The target is a bacterial Fis family transcriptional regulator.

Target sequence: MPPLRDRREDILPLARQLLAEATIRLKRPIEGLSPRAADQLLRYKWPGNVRELENAMERAVALARVNRTDFDDLPEEVRQAVPVPSPSGHVKALEEVEKEYILAVLALNDGNQTRTAEQLEIGSATLYRKLKKFGAEAGDGEPDSS

Starting antibody Fv, with heavy (H:) and light (L:) chains each numbered sequentially and target residues left unprefixed below: VH: QVQLQQSDAELVKPGASVKISCKASGYTFTDYYMHWAKQKPEQGLEWIGYIYPANGKTKYNEKFKGKATLTADKSSSTAYMQLNSLTSEDSAVYFCKRNWADHWGQGTTLTVSS VL: DIQMTQSPASLSVSVGETVTITCRASENLKDFLAWYQQKQGKSPQLLVYAASHLEDGVPSRFSGSGSGTQYSLKINSLQSEDFGSYYCQHIGGSEWTFGGGTRLEIK

Co-folded model of the target and the binder:
């Protein structure tokens, strides 16, 4: 099984699953991660892989003071991670990074578009247009020949 | 182009179960929630629930808990809804829909008749 | 649980008339409201998203308005192809809520 740092697209879905499991065990009504917390999870390299992520989510649920896990509920080493381009990953187009982030936040909110738009600080029309655009091929430039 | 192709109409007996399919194409199946809705003849639309194909997470309208079971097969890009313990009240058209406002399946008519 | 009340339940009108359909919610929808047209035997087709934005390809005689808890769909100069059913939907939550529908019949 590859390390989490090499499968970054799995980090947020797995974090949400582990968070949900922890909320059941601890009987705390935590509904998800804030966008800031979610972003920070993506910045960290997770040297302890899935086990470290599980421990972080369990701890965040135990320490959360509201119905959502926030940046401050994450372990200090996760909070202090800085953005680093992955040397083993592909450099993605900015639009693709935006798409992945928006979809990740939507998934953190269990498909709740109102909360997603609020956290992203965009309007409902803007969110709809972005989601619609991501579901279509890029159309306005020269055709991609490769 | 996004397409949601649903399975053919079903005629079943009371007490049986049925499984309706919704095959997605034209987008990344695992990126979006798939919702299901029920529409009885000459009546409005009623939300059943969703599945998130990436991880299989579901949520149901309380009215449909125990009646409907939502699953997804990532390899075939197909979502499924199983309806159990069918009665005449389950006779309706059932739609699948991606989690924003622009794409519906064509509908699957279910008739429960003794 | 969001409650949605759509009115009127049905209308009988002539070609060329102007029609207004309303949708009232039990709480602020923050413009996460869509309007659909449904022809008999067909799936719903999106007309308006985000309360007031017309979907691409929808004729300009359709318009959406409103905010908060009250929203409207207006059809100017009704055409014969406009008959059918119309629905509002709140799409903003994890759960979805539909209005009860409006049956638009040509007189």

All structures and binding effects here are computed and await experimental testing.

The first candidate combines L:F32V and L:Y49S, which modeling suggests greatly loosen binding relative to the starting baseline. In that baseline, L:Phe32 of CDR-L1 lies against Gln113, Thr114, Ala117, Ser124 and Leu127. The framework residue L:Tyr49 covers Ala125, Tyr128 and Arg129 and hydrogen-bonds to Arg129. The candidate cannot be placed reliably on the target, so its contacts are unknown. Small side chains plausibly leave too much of this helical surface uncovered, and neither mutation is kept.

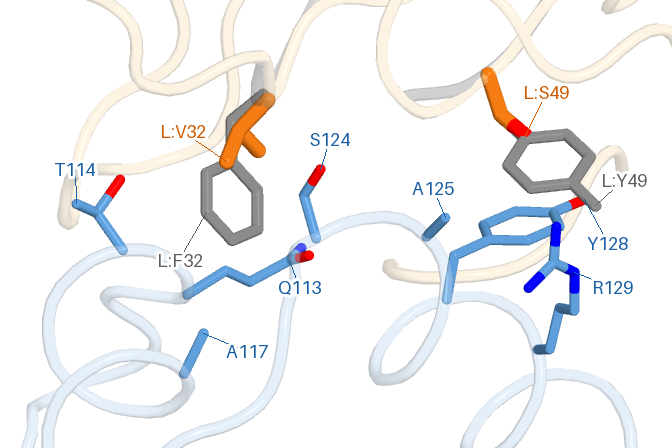
L:F32V and L:Y49S are overlaid on the earlier pose near Gln113, Ser124, Tyr128 and Arg129, with old side chains gray, new ones orange and target residues blue. These views use one predicted model apiece and draw its polar contacts as dashes; the discussion ignores those that don't recur across predictions.

With H:Y32F in CDR-H1, the antibody is predicted to become a tighter partner. Tyrosine only grazes Leu131, Phe134 and Gly135, whereas phenylalanine settles against them, and H:Arg98 gains a hydrogen bond to the Gly135 backbone. Removing the hydroxyl probably lets the ring sit closer to this nonpolar patch. This candidate becomes the baseline.

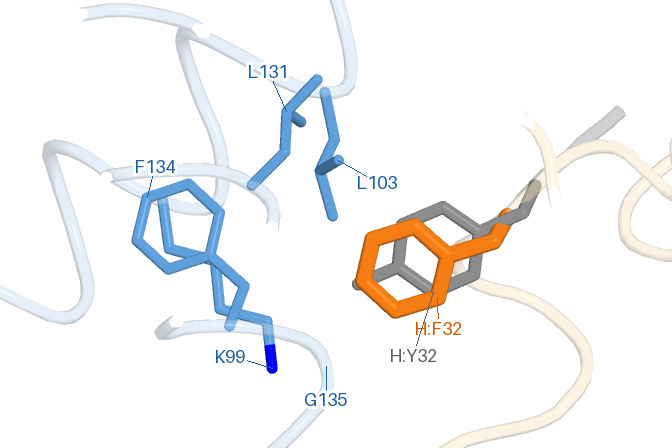
H:Y32F is shown with Leu103, Leu131, Phe134 and Gly135.

For H:Y33F with L:S52D, the prediction is an affinity gain. H:Tyr33 in CDR-H1 touches Leu106, Asp110 and Gly111 and hydrogen-bonds to the Gly111 backbone. Phenylalanine gives up that bond and trades Leu106 for Ala107, while L:Ser94 gains contact with Asp110. Position L:52 in CDR-L2 makes no lasting target contact as either residue. The hydroxyl thus appears dispensable, although the gain cannot be assigned to one mutation. Both enter the baseline.

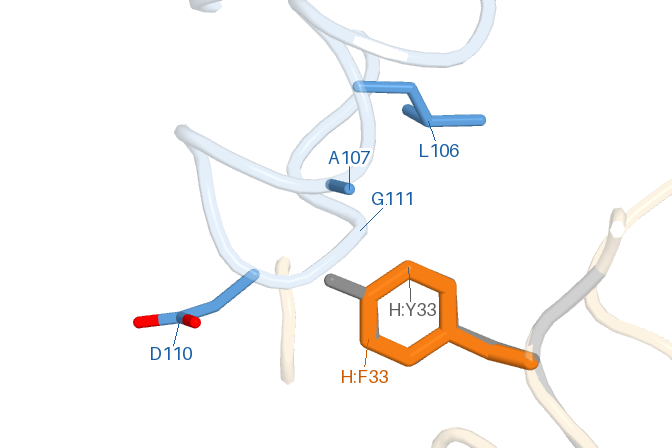
H:Y33F is shown near Leu106, Ala107, Asp110 and Gly111, with the old binder overlaid on the new pose.

If H:G26Y and H:K57Y are made, binding is expected to be poorer. H:Gly26 in CDR-H1 forms a backbone hydrogen bond with Gly139, whereas tyrosine only brushes the stretch from Gly135 to Ala138. In CDR-H2, H:Lys57 forms a salt bridge with Asp110, and its replacement instead touches and hydrogen-bonds to Asp72. The new contacts may not make up for the lost charge pair and backbone bond. The baseline stands.

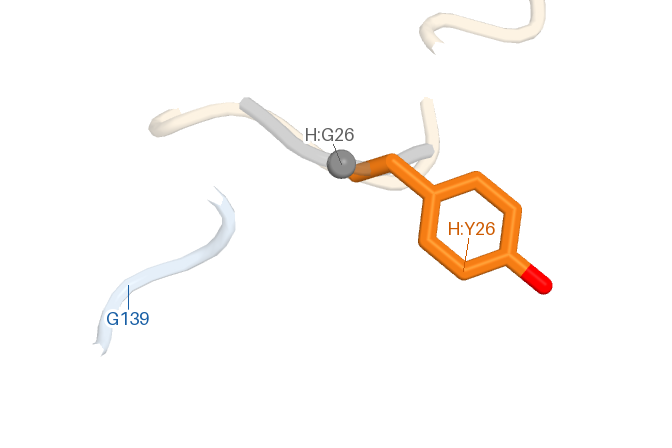
H:G26Y is shown with Gly139.

H:K57R with H:W100V is predicted to benefit binding. Arginine preserves the salt bridge to Asp110. Valine at H:100 in CDR-H3 meets Tyr128, Leu131 and Lys132, just as tryptophan does, and H:Asp102 now rests against Tyr128. A compact side chain may let the loop fit the helix more closely, or arginine may engage the carboxylate better, but the pair does not separate these effects. Both are carried forward.

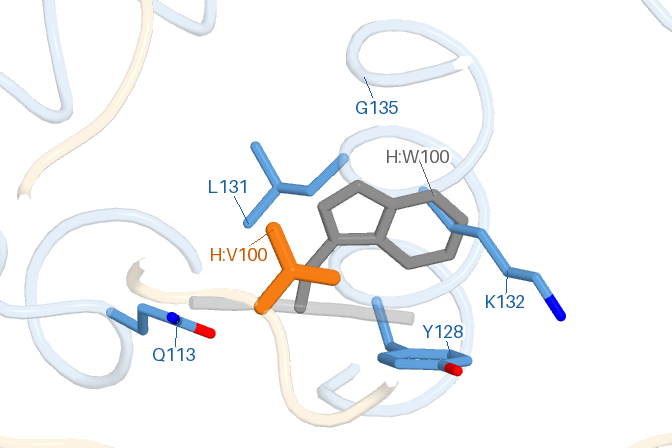
H:W100V is shown with Gln113, Tyr128, Leu131 and Lys132.

The modeled complex suggests that H:V100I with L:G92W greatly loosens binding. Isoleucine retains the contacts of valine. L:Gly92 in CDR-L3 hydrogen-bonds through its backbone to Gln113 and Thr114. Tryptophan keeps the backbone-to-backbone bonds and leans on Gln113, but loses a further bond to Thr114. H:Arg57 gains a bond to the Ala107 backbone, and H:Asp102 leaves Tyr128. A bulky ring may strain the close approach of the backbones, though the contacts change little for so large a loss. The baseline is retained.

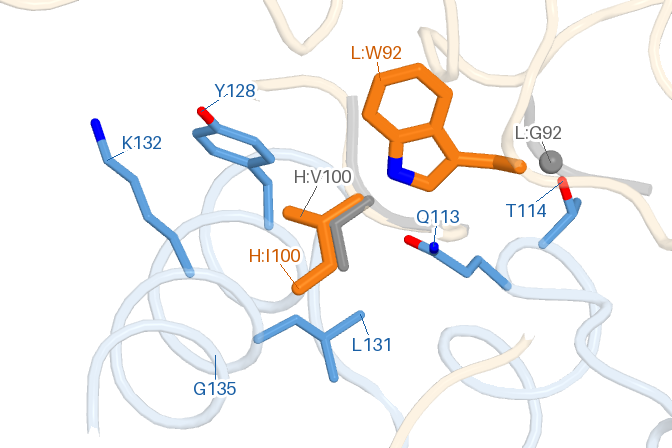
L:G92W and H:V100I are shown with Gln113, Thr114, Tyr128 and Leu131.

With L:F32L and L:Y49V, the antibody is expected to be a much looser partner. Leucine still reaches Gln113, Thr114 and Ser124 but misses Ala117 and Leu127, and valine retains only Tyr128. The backbone hydrogen bond to Ser124 shifts from L:Asp31 to L:Lys30, and L:Ile91 gains contact with Tyr128, while H:Phe32 loses Leu103 and H:Asp102 loses Tyr128. Hydrophobicity alone seems insufficient where aromatic rings provide broad coverage. Neither mutation is adopted.

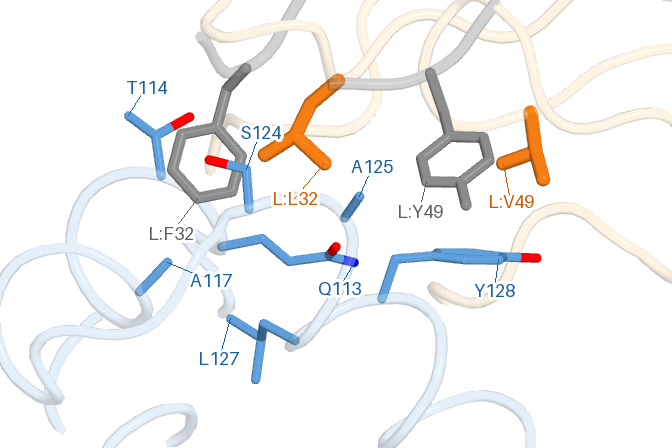
L:F32L and L:Y49V are shown with Gln113, Ala117, Ala125, Leu127 and Tyr128.

For L:S94R in CDR-L3, the prediction is little change in affinity. Serine hydrogen-bonds to the backbone of Asn109 and Asp110, whereas arginine lies along Asp110 and Asn112 without forming a salt bridge. The added surface contact may roughly offset the lost bonds. The baseline keeps serine.

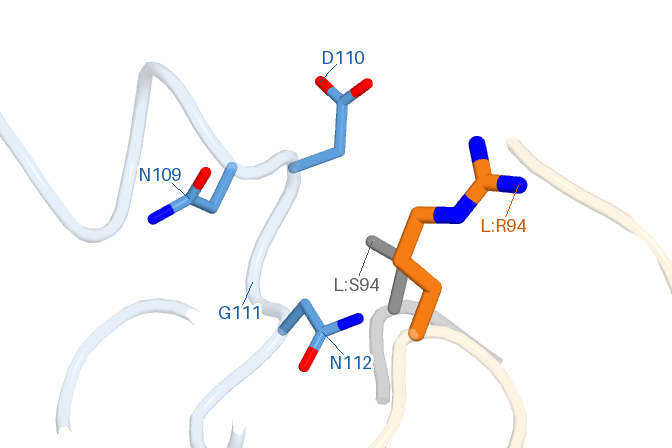
L:S94R is shown beside the loop from Asn109 to Asn112.

If H:N99L and H:D102Y are made in CDR-H3, binding is predicted to be poorer. Leucine touches Leu106 but lacks the backbone hydrogen bond that H:Asn99 makes to Gln113. Tyrosine at H:102 contacts Lys132 instead of Tyr128, while H:Val100 loses Lys132 and H:Ala101 loses Tyr128. A new salt bridge from L:Asp56 to Lys132 and a backbone bond from L:Ile91 to Gln113 apparently do not compensate for the looser fit of the loop. The baseline is unchanged.

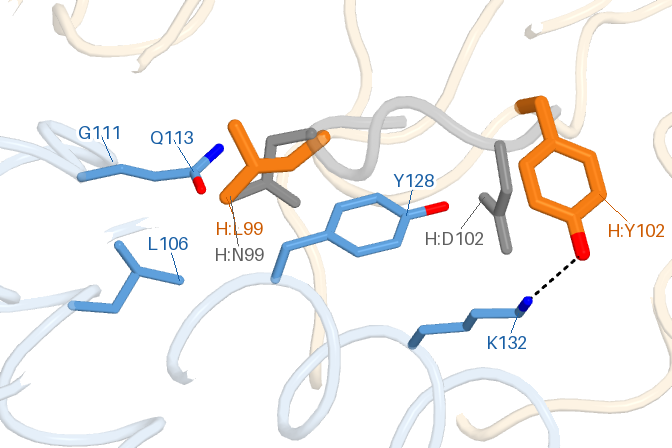
H:N99L and H:D102Y are shown with Leu106, Gln113, Tyr128 and Lys132.

H:G26Y with H:V100I is expected to be about neutral for binding. In this comparison, both glycine and tyrosine at H:26 only skim the region around Ala136. Isoleucine again matches the contacts of valine, and H:Asp102 separates from Tyr128. Neither mutation is kept. Their tolerance here suggests that H:K57Y and L:G92W drive the earlier predicted losses, although neither is tested alone.

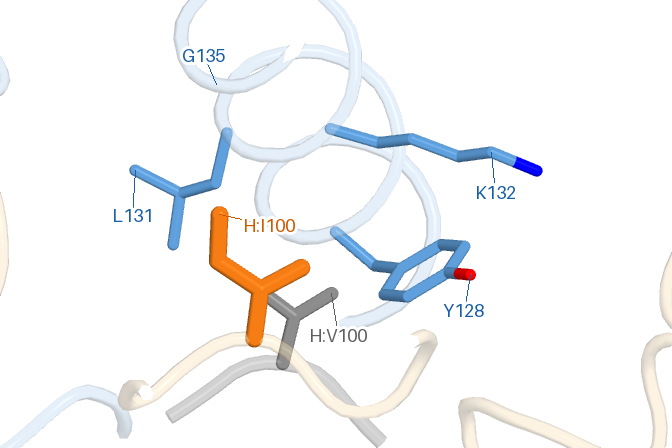
H:V100I is shown with Tyr128, Leu131, Lys132 and Gly135.

The modeled complex suggests that H:D31N with L:I91Y leaves binding about the same. Asparagine in CDR-H1 keeps the contact with Leu103 but loses the salt bridge to Lys99. Tyrosine in CDR-L3 presses against Gln113, which isoleucine hardly reaches, while L:Phe32 loses Leu127 and H:Asp102 loses Tyr128. The salt bridge may contribute little, or the gains and losses may cancel. The baseline stays in place.

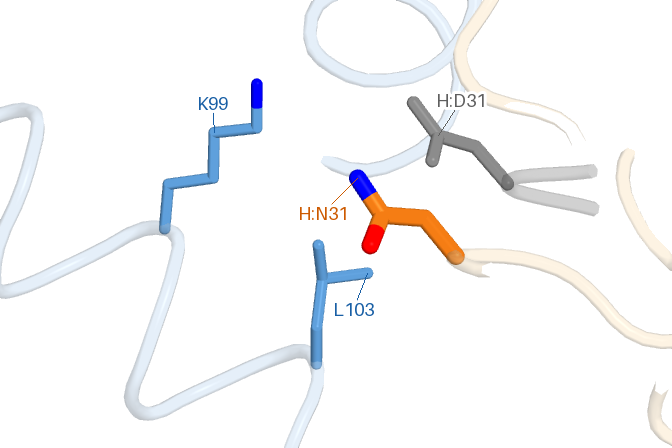
H:D31N is shown with Lys99 and Leu103.

With H:F32V and L:F32Q, the antibody is predicted to be a much looser partner. H:Phe32 spans Leu103, Leu131, Phe134 and Gly135, whereas valine merely grazes Gly135. Glutamine at L:32 touches only Ser124, hydrogen-bonding to its backbone. H:Tyr27 also loses Gly135, H:Asp102 loses Tyr128, and L:Asp31 loses its bond to Ser124. Both patches appear to suit a broad nonpolar ring, though the share of each mutation is unknown. Both phenylalanines stay in the baseline.

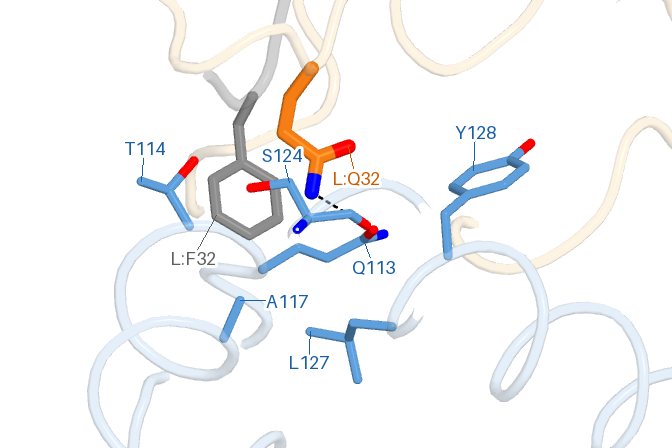
L:F32Q is shown with Gln113, Thr114, Ala117, Ser124 and Leu127.

For L:A50R in CDR-L2, the prediction is a large affinity loss. Alanine fits against Ser124 and Ala125, whereas arginine keeps only Ala125. The bond from L:Asp31 to Ser124 disappears, as do the contacts of H:Phe32 with Leu131 and H:Asp102 with Tyr128. A long, charged side chain probably cannot fit here without displacing the target helix, and nearby Arg129 may repel it. Alanine is retained.

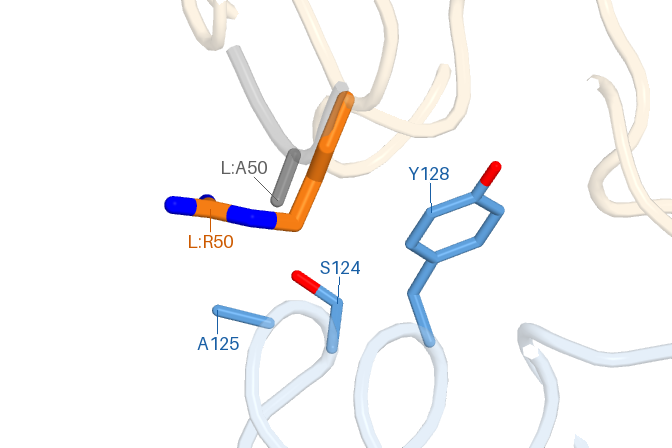
L:A50R is shown with Ser124, Ala125 and Tyr128.

If H:N99R and L:D31S are made, binding is expected to be much poorer. Arginine contacts Gly111 and hydrogen-bonds to its backbone, but the bond from H:99 to Gln113 is lost, as it is with leucine. Serine in CDR-L1 preserves the backbone bond to Ser124, and H:Asp102 leaves Tyr128. The contacts point toward H:99, although removing the negative charge at L:31 could also matter. Neither mutation is carried forward.

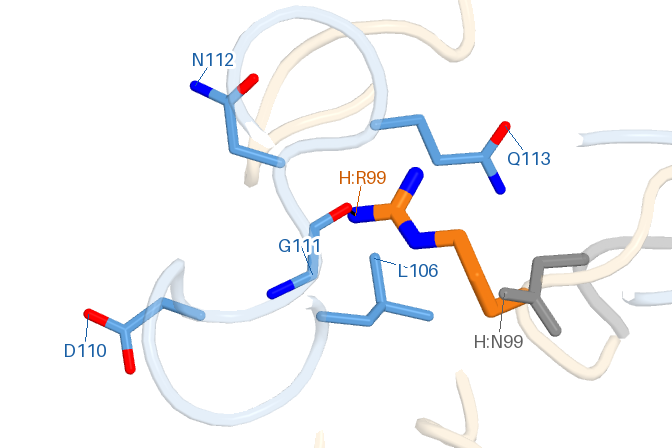
H:N99R is shown with Leu106, Asp110, Gly111 and Gln113.

The best design carries H:Y32F, H:Y33F, H:K57R, H:W100V and L:S52D. It has a confidently modeled interface and is predicted to bind far better than the starting antibody.

Final sequence: VH: QVQLQQSDAELVKPGASVKISCKASGYTFTDFFMHWAKQKPEQGLEWIGYIYPANGRTKYNEKFKGKATLTADKSSSTAYMQLNSLTSEDSAVYFCKRNVADHWGQGTTLTVSS VL: DIQMTQSPASLSVSVGETVTITCRASENLKDFLAWYQQKQGKSPQLLVYAADHLEDGVPSRFSGSGSGTQYSLKINSLQSEDFGSYYCQHIGGSEWTFGGGTRLEIK

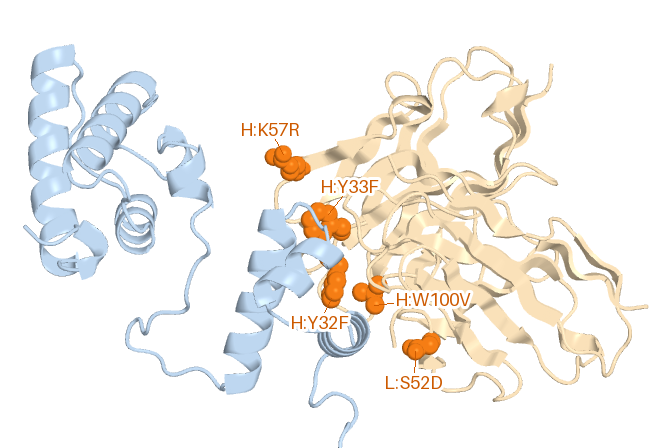
The final complex is shown with the target pale blue, the binder pale orange and side chains that differ from the start as orange spheres.

The predictions favor broad aromatic coverage of this target's helices: phenylalanine at H:32 against Leu131 and Phe134, phenylalanine at L:32 between Gln113 and Leu127, and tyrosine at L:49 over Ala125, Tyr128 and Arg129. The loop around Asp110 suits phenylalanine at H:33 and a positive charge at H:57. Tyr128 and Leu131 accept a compact, branched hydrophobic residue at H:100, and Gln113 appears best served by asparagine at H:99. Close approaches favor small residues, namely alanine at L:50 and probably glycine at L:92. Positions H:26, H:31, L:91 and L:94 seem more tolerant, with no predicted gain from the candidates that vary them. The changes to avoid, mostly inferred from paired mutations, are shrinking the rings at H:32, L:32 and L:49, removing the charge at H:57, and adding bulk at L:50, L:92 or H:99.